Designing a minibinder against a VOC domain-containing protein

The target is a VOC domain-containing protein, or possibly one domain of it, with this sequence: MEKLIHSILAVFPTPNIEETAKYYNEVMGFRMVKYLDVKEPHICLYRDRVEIILTKANSEKIYTNRELYGYGEDSYFITDNQEALQNEFISKGAKIVRPLHITDYNNLEFVLEDIDGRWIAFGMKQK

Its binding site consists mainly of a helix and the loop that follows. The starting design is a minibinder of 88 residues: KRRIRSLKDLLIFLKEALEVAKARGNTFAARNLKYYIKLIKNNPEQRGWLLEITKALAALAARVIGGVDVDVDVTDDGDVDVDVDVDD

Modelled complex:
């Protein structure tokens, strides 16, 4: 069957693309590629099969789904290595805001808060 | 070699790392260390999870201080004293 949509990536606005990139590199193990000498400067972040594009926000504050809508994470990363990632991220300085747990809809997941206040879940539906 | 045998031992070690982070102007590390210190002291319902992540938290503290070997073997939360100051 022909596959017309191959993947998705996240676009994260941030007040400071280099500072946020440093956080994702040092705390969450993303590799960065900087595109600073272009019309719209940005940094691409890579880890495994995940890509994030950091773009310059025109605001010092990033408003999250919780703040705007009262509920939700700002992104959900799929992994079946949740415990190992939680431990790696904590050891590198991550702020875990929801410990690893099983949800009502049978996902095993944890949630961290990034440098800009985003809640990012890491998890997968169990079995 | 720093020995961590209880959550109380971990709390003391995290506080030492917090003071180092403050002295070096490492505000990001200080904020995150304060978060975990407060979590240990104020959230007994999360003690099971906190015991499971003791090694990761000790590694965080050791990374902030620098040059510290850590030996972690925690099987009990110990007596968690609330006399740890985490002023902002």
């Amino acid at each position: 069957m022909e596959k017309l949509i191959h993947s998705i990536l996240a676009v994260f606005p941030t007040p400071n693309i280099e500072e946020t990139a440093k956080y994702y590199n040092e705390v969450m193990g993303f590799r960065m590629v900087k595109y600073l000498d272009v019309k719209e400067p940005h940094i691409c972040l890579y880890r495994d099969r995940v890509e994030i594009i950091l773009t310059k926000a025109n605001s010092e504050k990033i408003y999250t789904n919780r703040e705007l809508y009262g509920y939700g994470e700002d992104s959900y990363f799929i992994t079946d290595n949740q415990e190992a990632l939680q431990n790696e991220f904590i050891s590198k300085g991550a702020k875990i805001v929801r410990p690893l747990h099983i949800t009502d809809y049978n996902n095993l997941e944890f949630v961290l808060e990034d440098i800009d206040g985003r809640w990012i879940a890491f998890g997968m539906k169990q079995k | 070699k720093r020995r961590i045998r209880s959550l109380k031992d971990l709390l003391i070690f995290l506080k030492e790392a917090l003071e180092v982070a403050k002295a070096r102007g490492n505000t990001f590390a200080a904020r995150n260390l304060k978060y975990y210190i407060k979590l240990i002291k104020n959230n007994p319902e999360q003690r099971g999870w906190l015991l499971e992540i003791t090694k990761a938290l000790a590694a965080l503290a050791a990374r902030v201080i620098g040059g510290v070997d850590v030996d972690v073997d925690v099987t009990d939360d110990g007596d968690v004293d609330v006399d740890v100051d985490v002023d902002d």

The target helix presents Gln86, Asn87, Ile90, Ser91 and Lys92. The loop continues from Gly93 through Pro99 and Leu100, with the target's Tyr23 and Ile115 nearby. All structures and binding outcomes here are computed, not measured. Each candidate mutates the binder and is compared with the working design, the best one so far.

Which better describes the candidate with isoleucine 53 to leucine and leucine 57 to phenylalanine: a stronger predicted binder than the starting design, or a weaker one?

Result: A much weaker one. Both original residues sit on binder helix 3 and rest against the target's Ile90, and the candidate has no reliable docked position. Since the replacements are still hydrophobic, shape may matter here, though neither mutation can be blamed alone.

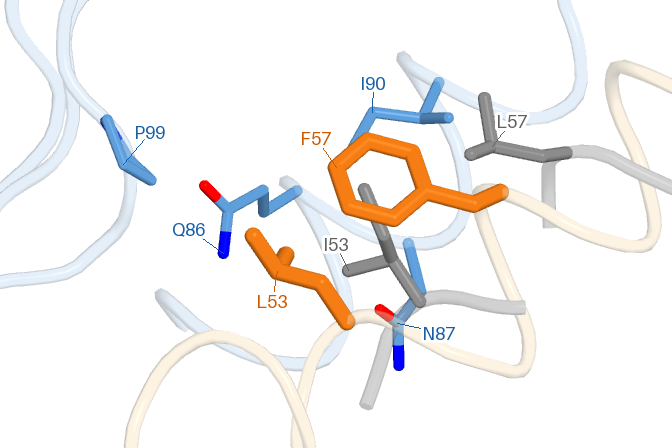
Isoleucine 53 to leucine and leucine 57 to phenylalanine, with old side chains gray, new ones orange, and target Gln86, Asn87, Ile90 and Pro99 blue. Throughout, dashed lines are the polar contacts of just the one model drawn; the discussion ignores those that don't recur across predictions.

True or false: phenylalanine 28 to methionine with glutamine 46 to isoleucine strengthens predicted binding.

Result: False; predicted binding gets much weaker. Phe28, on binder helix 2, lies against the target's Tyr23 and Val27, while Gln46 on helix 3 only grazes target Pro99. The candidate cannot be placed with confidence, and the two effects cannot be separated.

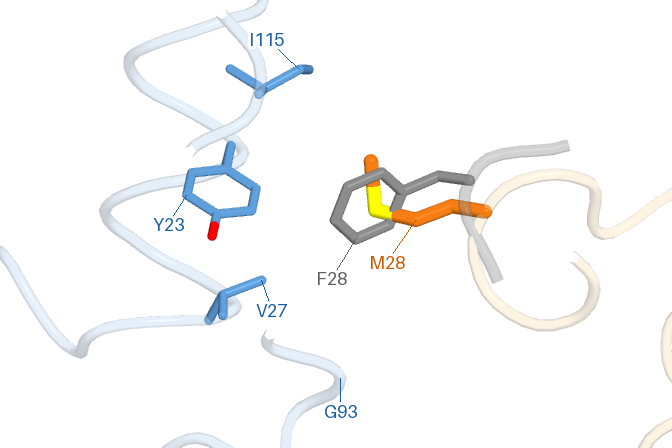
Phenylalanine 28 to methionine, with target Tyr23, Val27, Gly93 and Ile115.

How would glutamine 46 to tyrosine with isoleucine 53 to leucine change the interaction with the target?

Result: It is predicted to weaken it, leaving the binding arrangement uncertain. Leucine branches differently from isoleucine and may fit target Ile90 less well, but a bulky tyrosine near target Pro99 could also be responsible.

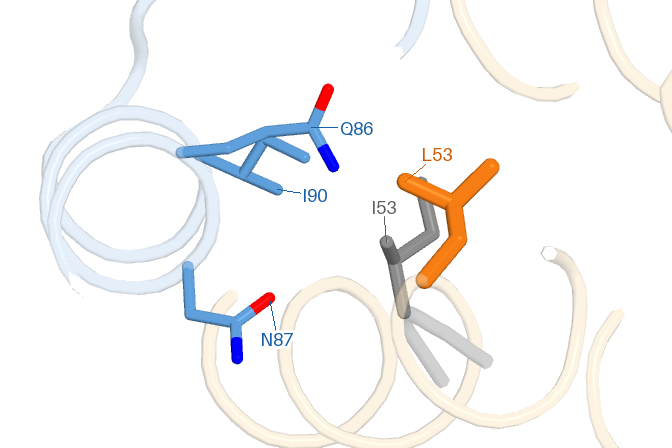
Isoleucine 53 to leucine, with target Gln86, Asn87 and Ile90.

Is the candidate with tyrosine 35 to phenylalanine and arginine 63 to methionine a stronger or a weaker predicted binder than the working design?

Result: A far weaker one, with no dependable placement. Tyr35 on binder helix 2 lies against the target's Lys95 and Ile96 and hydrogen-bonds to the Ile96 backbone. Arg63 on helix 3 bonds to the backbone of target Ser91. Neither new side chain can donate such a bond, which may explain the loss.

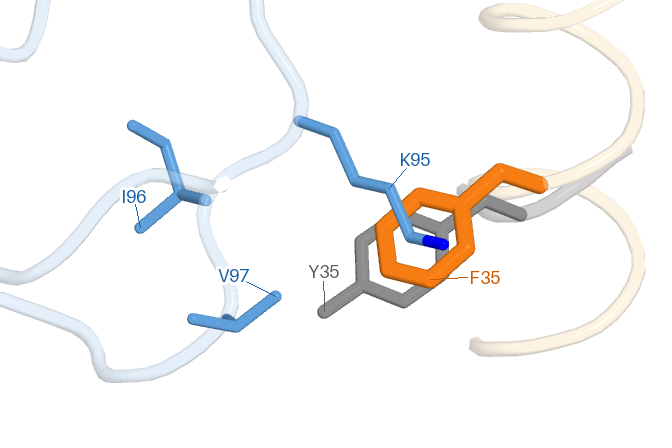
Tyrosine 35 to phenylalanine, with target Lys95, Ile96 and Val97.

True or false: arginine 63 to glutamine, alone, strengthens predicted binding.

Result: False; predicted binding falls sharply, and no convincing complex forms. Glutamine can donate hydrogen bonds, but it is shorter and uncharged, so it may fail to hold the backbone of target Ser91 as arginine does.

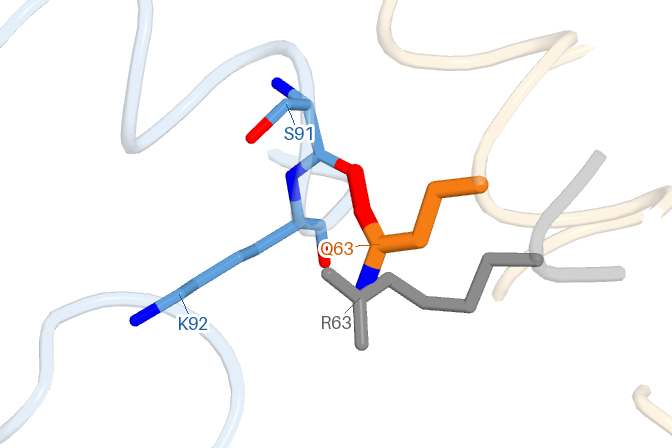
Arginine 63 to glutamine, with target Ser91 and Lys92.

How would phenylalanine 28 to glutamine change the interaction?

Result: It is predicted to strengthen it greatly, and this candidate becomes the working design. The ring's packing against target Tyr23 and Val27 gives way to a light touch on target Ile115. A polar side chain may suit this edge of the site, but the contacts do not explain so large a gain.

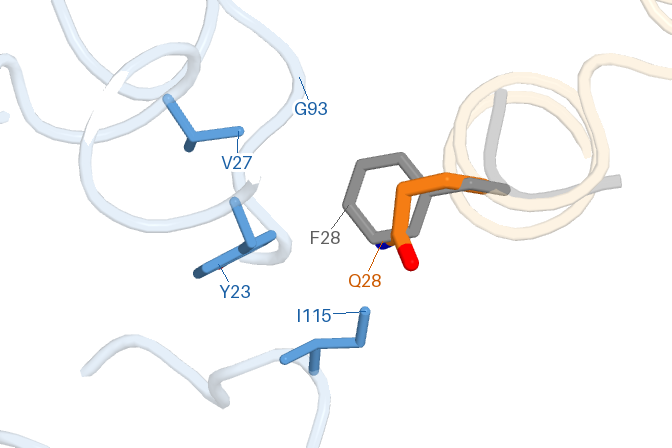
Phenylalanine 28 to glutamine, with target Tyr23, Val27, Gly93 and Ile115.

Which better describes the candidate with asparagine 32 to valine and alanine 56 to glutamate: a stronger predicted binder, or a weaker one?

Result: A weaker one, which also docks differently. Asn32 on binder helix 2 hydrogen-bonds to the backbone of target Gly93, and Ala56 on helix 3 nestles against target Asn87 and Ile90. Valine cannot make that bond and instead meets target Ile102, while the glutamate finds no lasting partner.

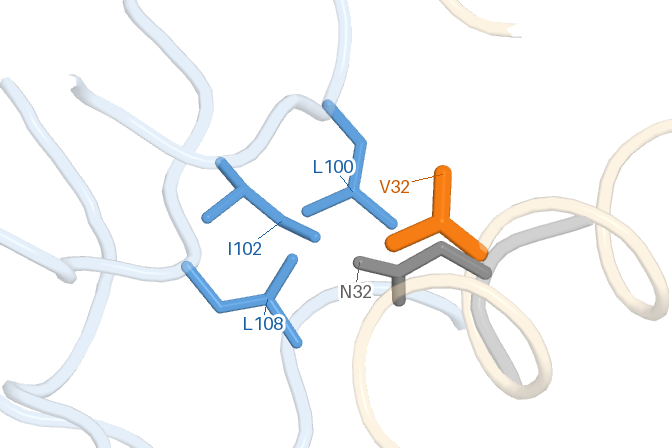
Asparagine 32 to valine, with target Leu100, Ile102 and Leu108.

True or false: asparagine 32 to arginine with leucine 57 to glycine strengthens predicted binding.

Result: False; predicted binding is much weaker, with no settled arrangement. Arginine may be too long to reproduce the bond to target Gly93. Glycine removes a side chain that covers target Ile90, and it also tends to destabilize helices.

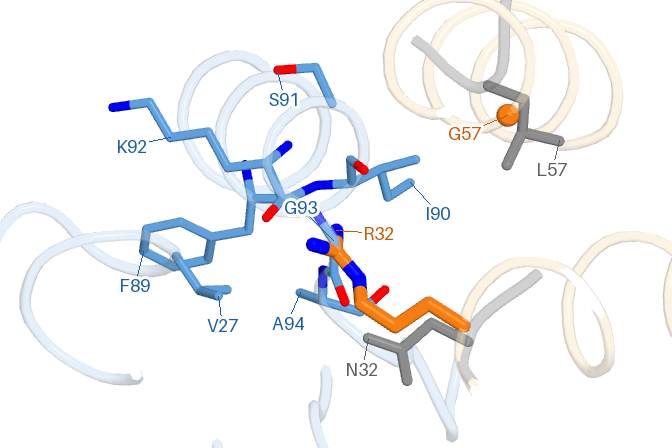
Asparagine 32 to arginine and leucine 57 to glycine, with target Val27 and Phe89 through Ala94.

How would alanine 56 to glutamate with alanine 59 to glutamine change the interaction?

Result: It is expected to weaken it severely, and the docking becomes unreliable. On binder helix 3, Ala56 fits against target Asn87 and Ile90, and Ala59 brushes target Ser91. Longer polar side chains may crowd the place where the two helices meet.

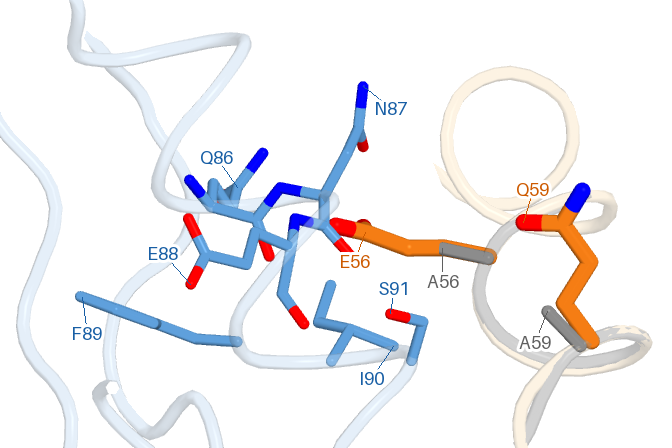
Alanine 56 to glutamate and alanine 59 to glutamine, with target Gln86 through Ser91.

Does glutamine 28 to lysine with tyrosine 35 to threonine give a stronger or a weaker predicted binder?

Result: A much weaker one, lacking a clear position on the target. Threonine keeps a hydroxyl but probably cannot reach the backbone of target Ile96 or replace the ring against target Lys95. The lysine adds a charge near hydrophobic target Ile115, which could also contribute.

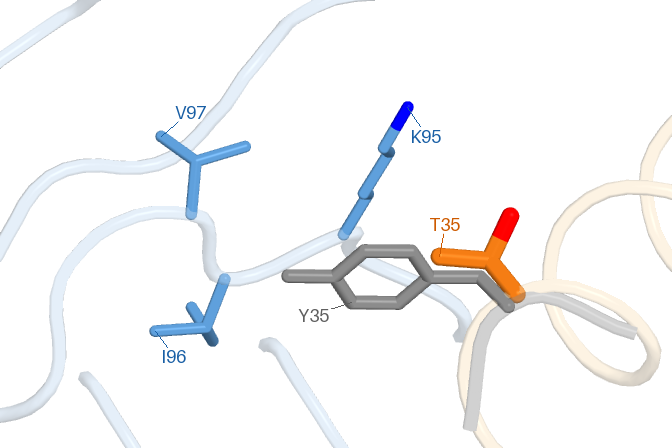
Tyrosine 35 to threonine, with target Lys95, Ile96 and Val97.

True or false: leucine 57 to valine strengthens predicted binding.

Result: False; predicted binding drops steeply, and no trustworthy complex emerges. This single mutation shows that binder position 57 is sensitive. Valine is shorter and less favorable in a helix, so it may fall short of target Ile90 or unsettle binder helix 3.

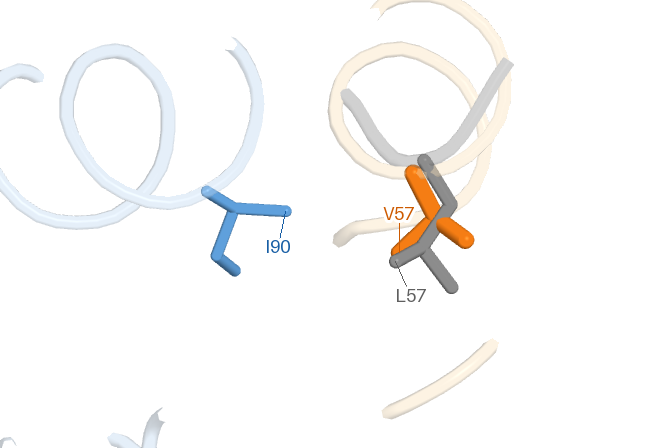
Leucine 57 to valine, with target Ile90.

How would tyrosine 35 to glycine with tyrosine 36 to methionine change the interaction?

Result: It is predicted to weaken it greatly, with no well-defined docking. These neighbors on binder helix 2 hydrogen-bond to the target loop's backbone, Tyr35 at Ile96 and Tyr36 at Ala94 and Ile96. Removing both rings and their hydroxyls probably releases that loop.

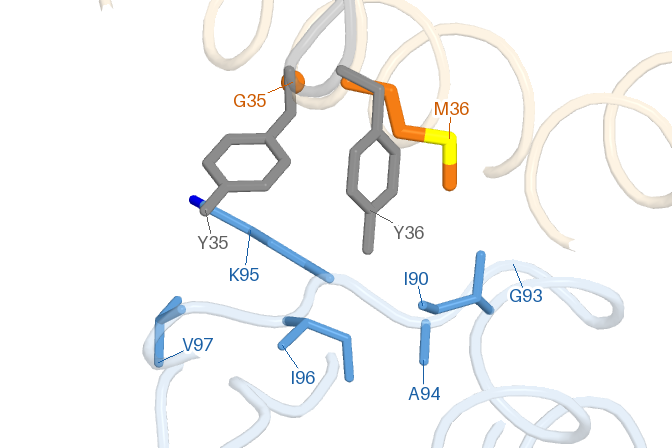
Tyrosine 35 to glycine and tyrosine 36 to methionine, with target Ile90 and Gly93 through Val97.

Which better describes the glutamine 46 to histidine candidate: a stronger predicted binder, or a weaker one?

Result: A weaker one. The histidine ring settles against target Pro99, which glutamine only skims. The contacts do not account for the decline, a reminder that closer contact need not improve a design.

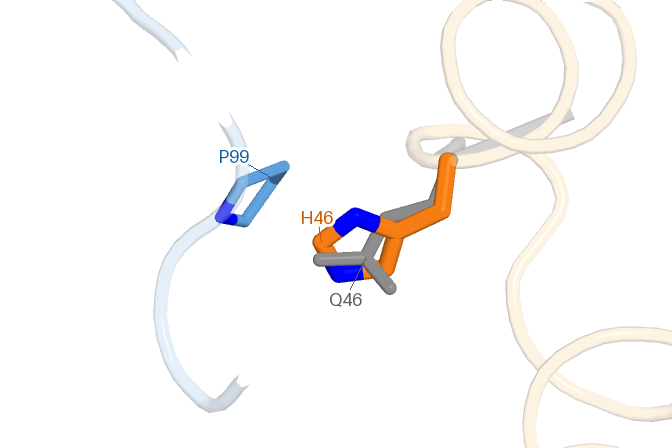
Glutamine 46 to histidine, with target Pro99.

True or false: asparagine 32 to threonine with threonine 75 to aspartate strengthens predicted binding.

Result: True, predicted binding improves, and both mutations join the working design. Binder Thr32 keeps the hydrogen bond to the backbone of target Gly93 and also presses against that residue, while binder Gln28 gains a bond to the same backbone. Position 75, in a binder loop, has no consistent target contact before or after. The compact threonine is therefore the likelier contributor, although no candidate isolates it.

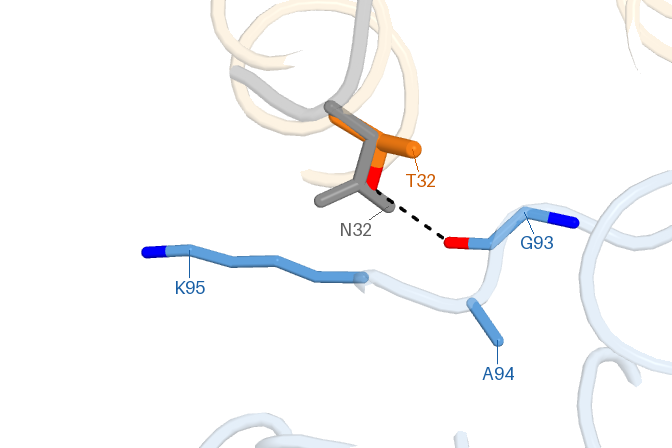
Asparagine 32 to threonine, with target Gly93, Ala94 and Lys95.

How would tyrosine 35 to phenylalanine with tyrosine 36 to histidine change the interaction?

Result: It is expected to weaken it greatly, leaving the binder's placement in doubt. Both positions stay aromatic but lose the hydroxyls that reach the backbone of target Ala94 and Ile96. Rings alone appear insufficient, and histidine's nitrogens may lie too close to its own backbone to substitute.

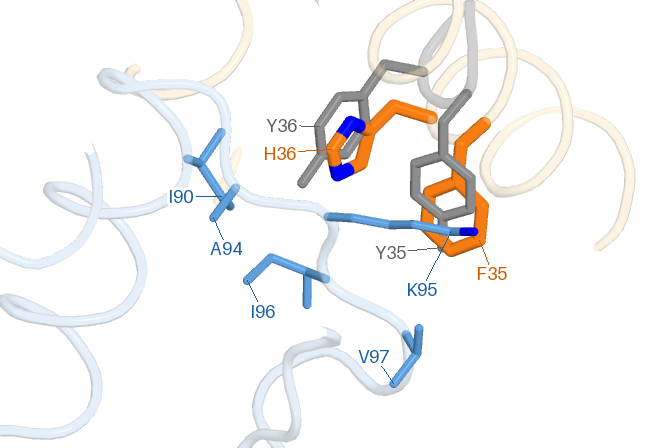
Tyrosine 35 to phenylalanine and tyrosine 36 to histidine, with target Ile90 and Ala94 through Val97.

Is the candidate with tyrosine 36 to phenylalanine and alanine 56 to asparagine a stronger or a weaker predicted binder?

Result: A far weaker one, without a credible bound arrangement. Phenylalanine cannot make the tyrosine's bonds to target Ala94 and Ile96, and asparagine may crowd target Asn87 and Ile90. Either change could drive the loss.

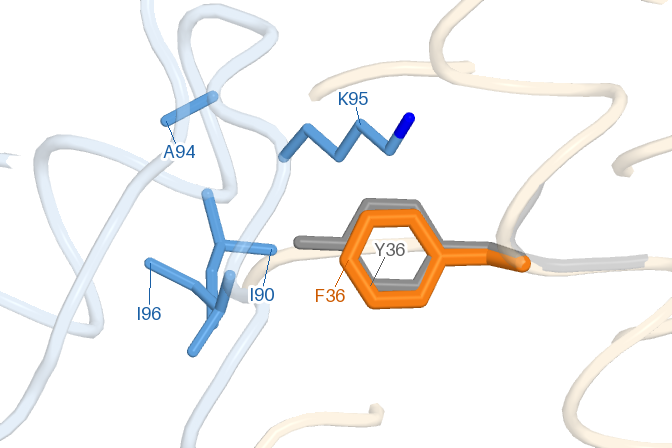
Tyrosine 36 to phenylalanine, with target Ile90, Ala94, Lys95 and Ile96.

True or false: isoleucine 53 to valine with leucine 60 to phenylalanine strengthens predicted binding.

Result: True, predicted binding improves, and both mutations are kept. On binder helix 3, Val53 retains isoleucine's branching and its contact with target Ile90. Phe60 covers target Ser91 and Gly93, as leucine does, and extends to Lys92. Binder Trp49 now also reaches target Ile90, and binder Ala56 reaches target Ser91, although Gln28 loses its bond to target Gly93. Together the mutations may seat the helix more closely.

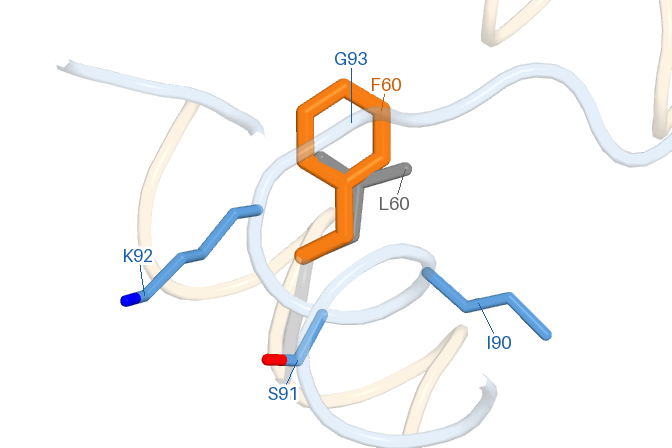
Leucine 60 to phenylalanine, with target Ile90, Ser91, Lys92 and Gly93.

This candidate is the best overall, carrying Gln28, Thr32, Val53, Phe60 and Asp75. Its interface is modelled with confidence, and it is predicted to bind far better than the starting design. Its sequence is: KRRIRSLKDLLIFLKEALEVAKARGNTQAARTLKYYIKLIKNNPEQRGWLLEVTKALAAFAARVIGGVDVDVDVDDDGDVDVDVDVDD

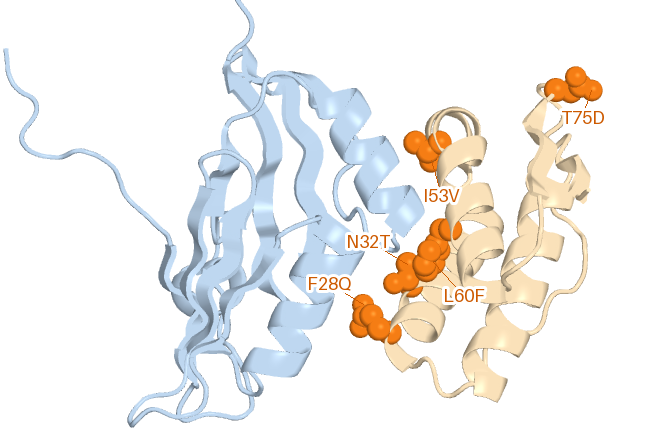
The whole final complex, with the target pale blue, the binder pale orange, and side chains that differ from the start as orange spheres.

Along the target loop, the predictions favor side chains that hydrogen-bond to backbone. Binder helix 2 supplies a compact Thr32 for target Gly93, and Tyr35 and Tyr36 for the stretch from Ala94 to Ile96. Every candidate that replaces either tyrosine fares far worse, though neither is changed alone. At binder position 28, glutamine is strongly preferred to phenylalanine and ends up against target Tyr23 and Ile115.

Around target Ile90, the predictions favor closely fitted hydrophobic side chains on binder helix 3: valine or isoleucine at 53, a small alanine at 56 and leucine at 57. Phe60, introduced together with Val53, covers the end of the target helix. Binder Trp49, never mutated, bonds to target Gln86 and spans Ile90, Ile96 and Pro99. Binder Arg63 matters in the starting design, although it is not among the final contacts.

The predictions argue against valine at binder position 57, histidine at 46 and glutamine at 63, each tested alone. Less certainly, because the evidence comes from paired mutations, they also disfavor leucine at 53, larger polar residues at 56 and the loss of either tyrosine hydroxyl.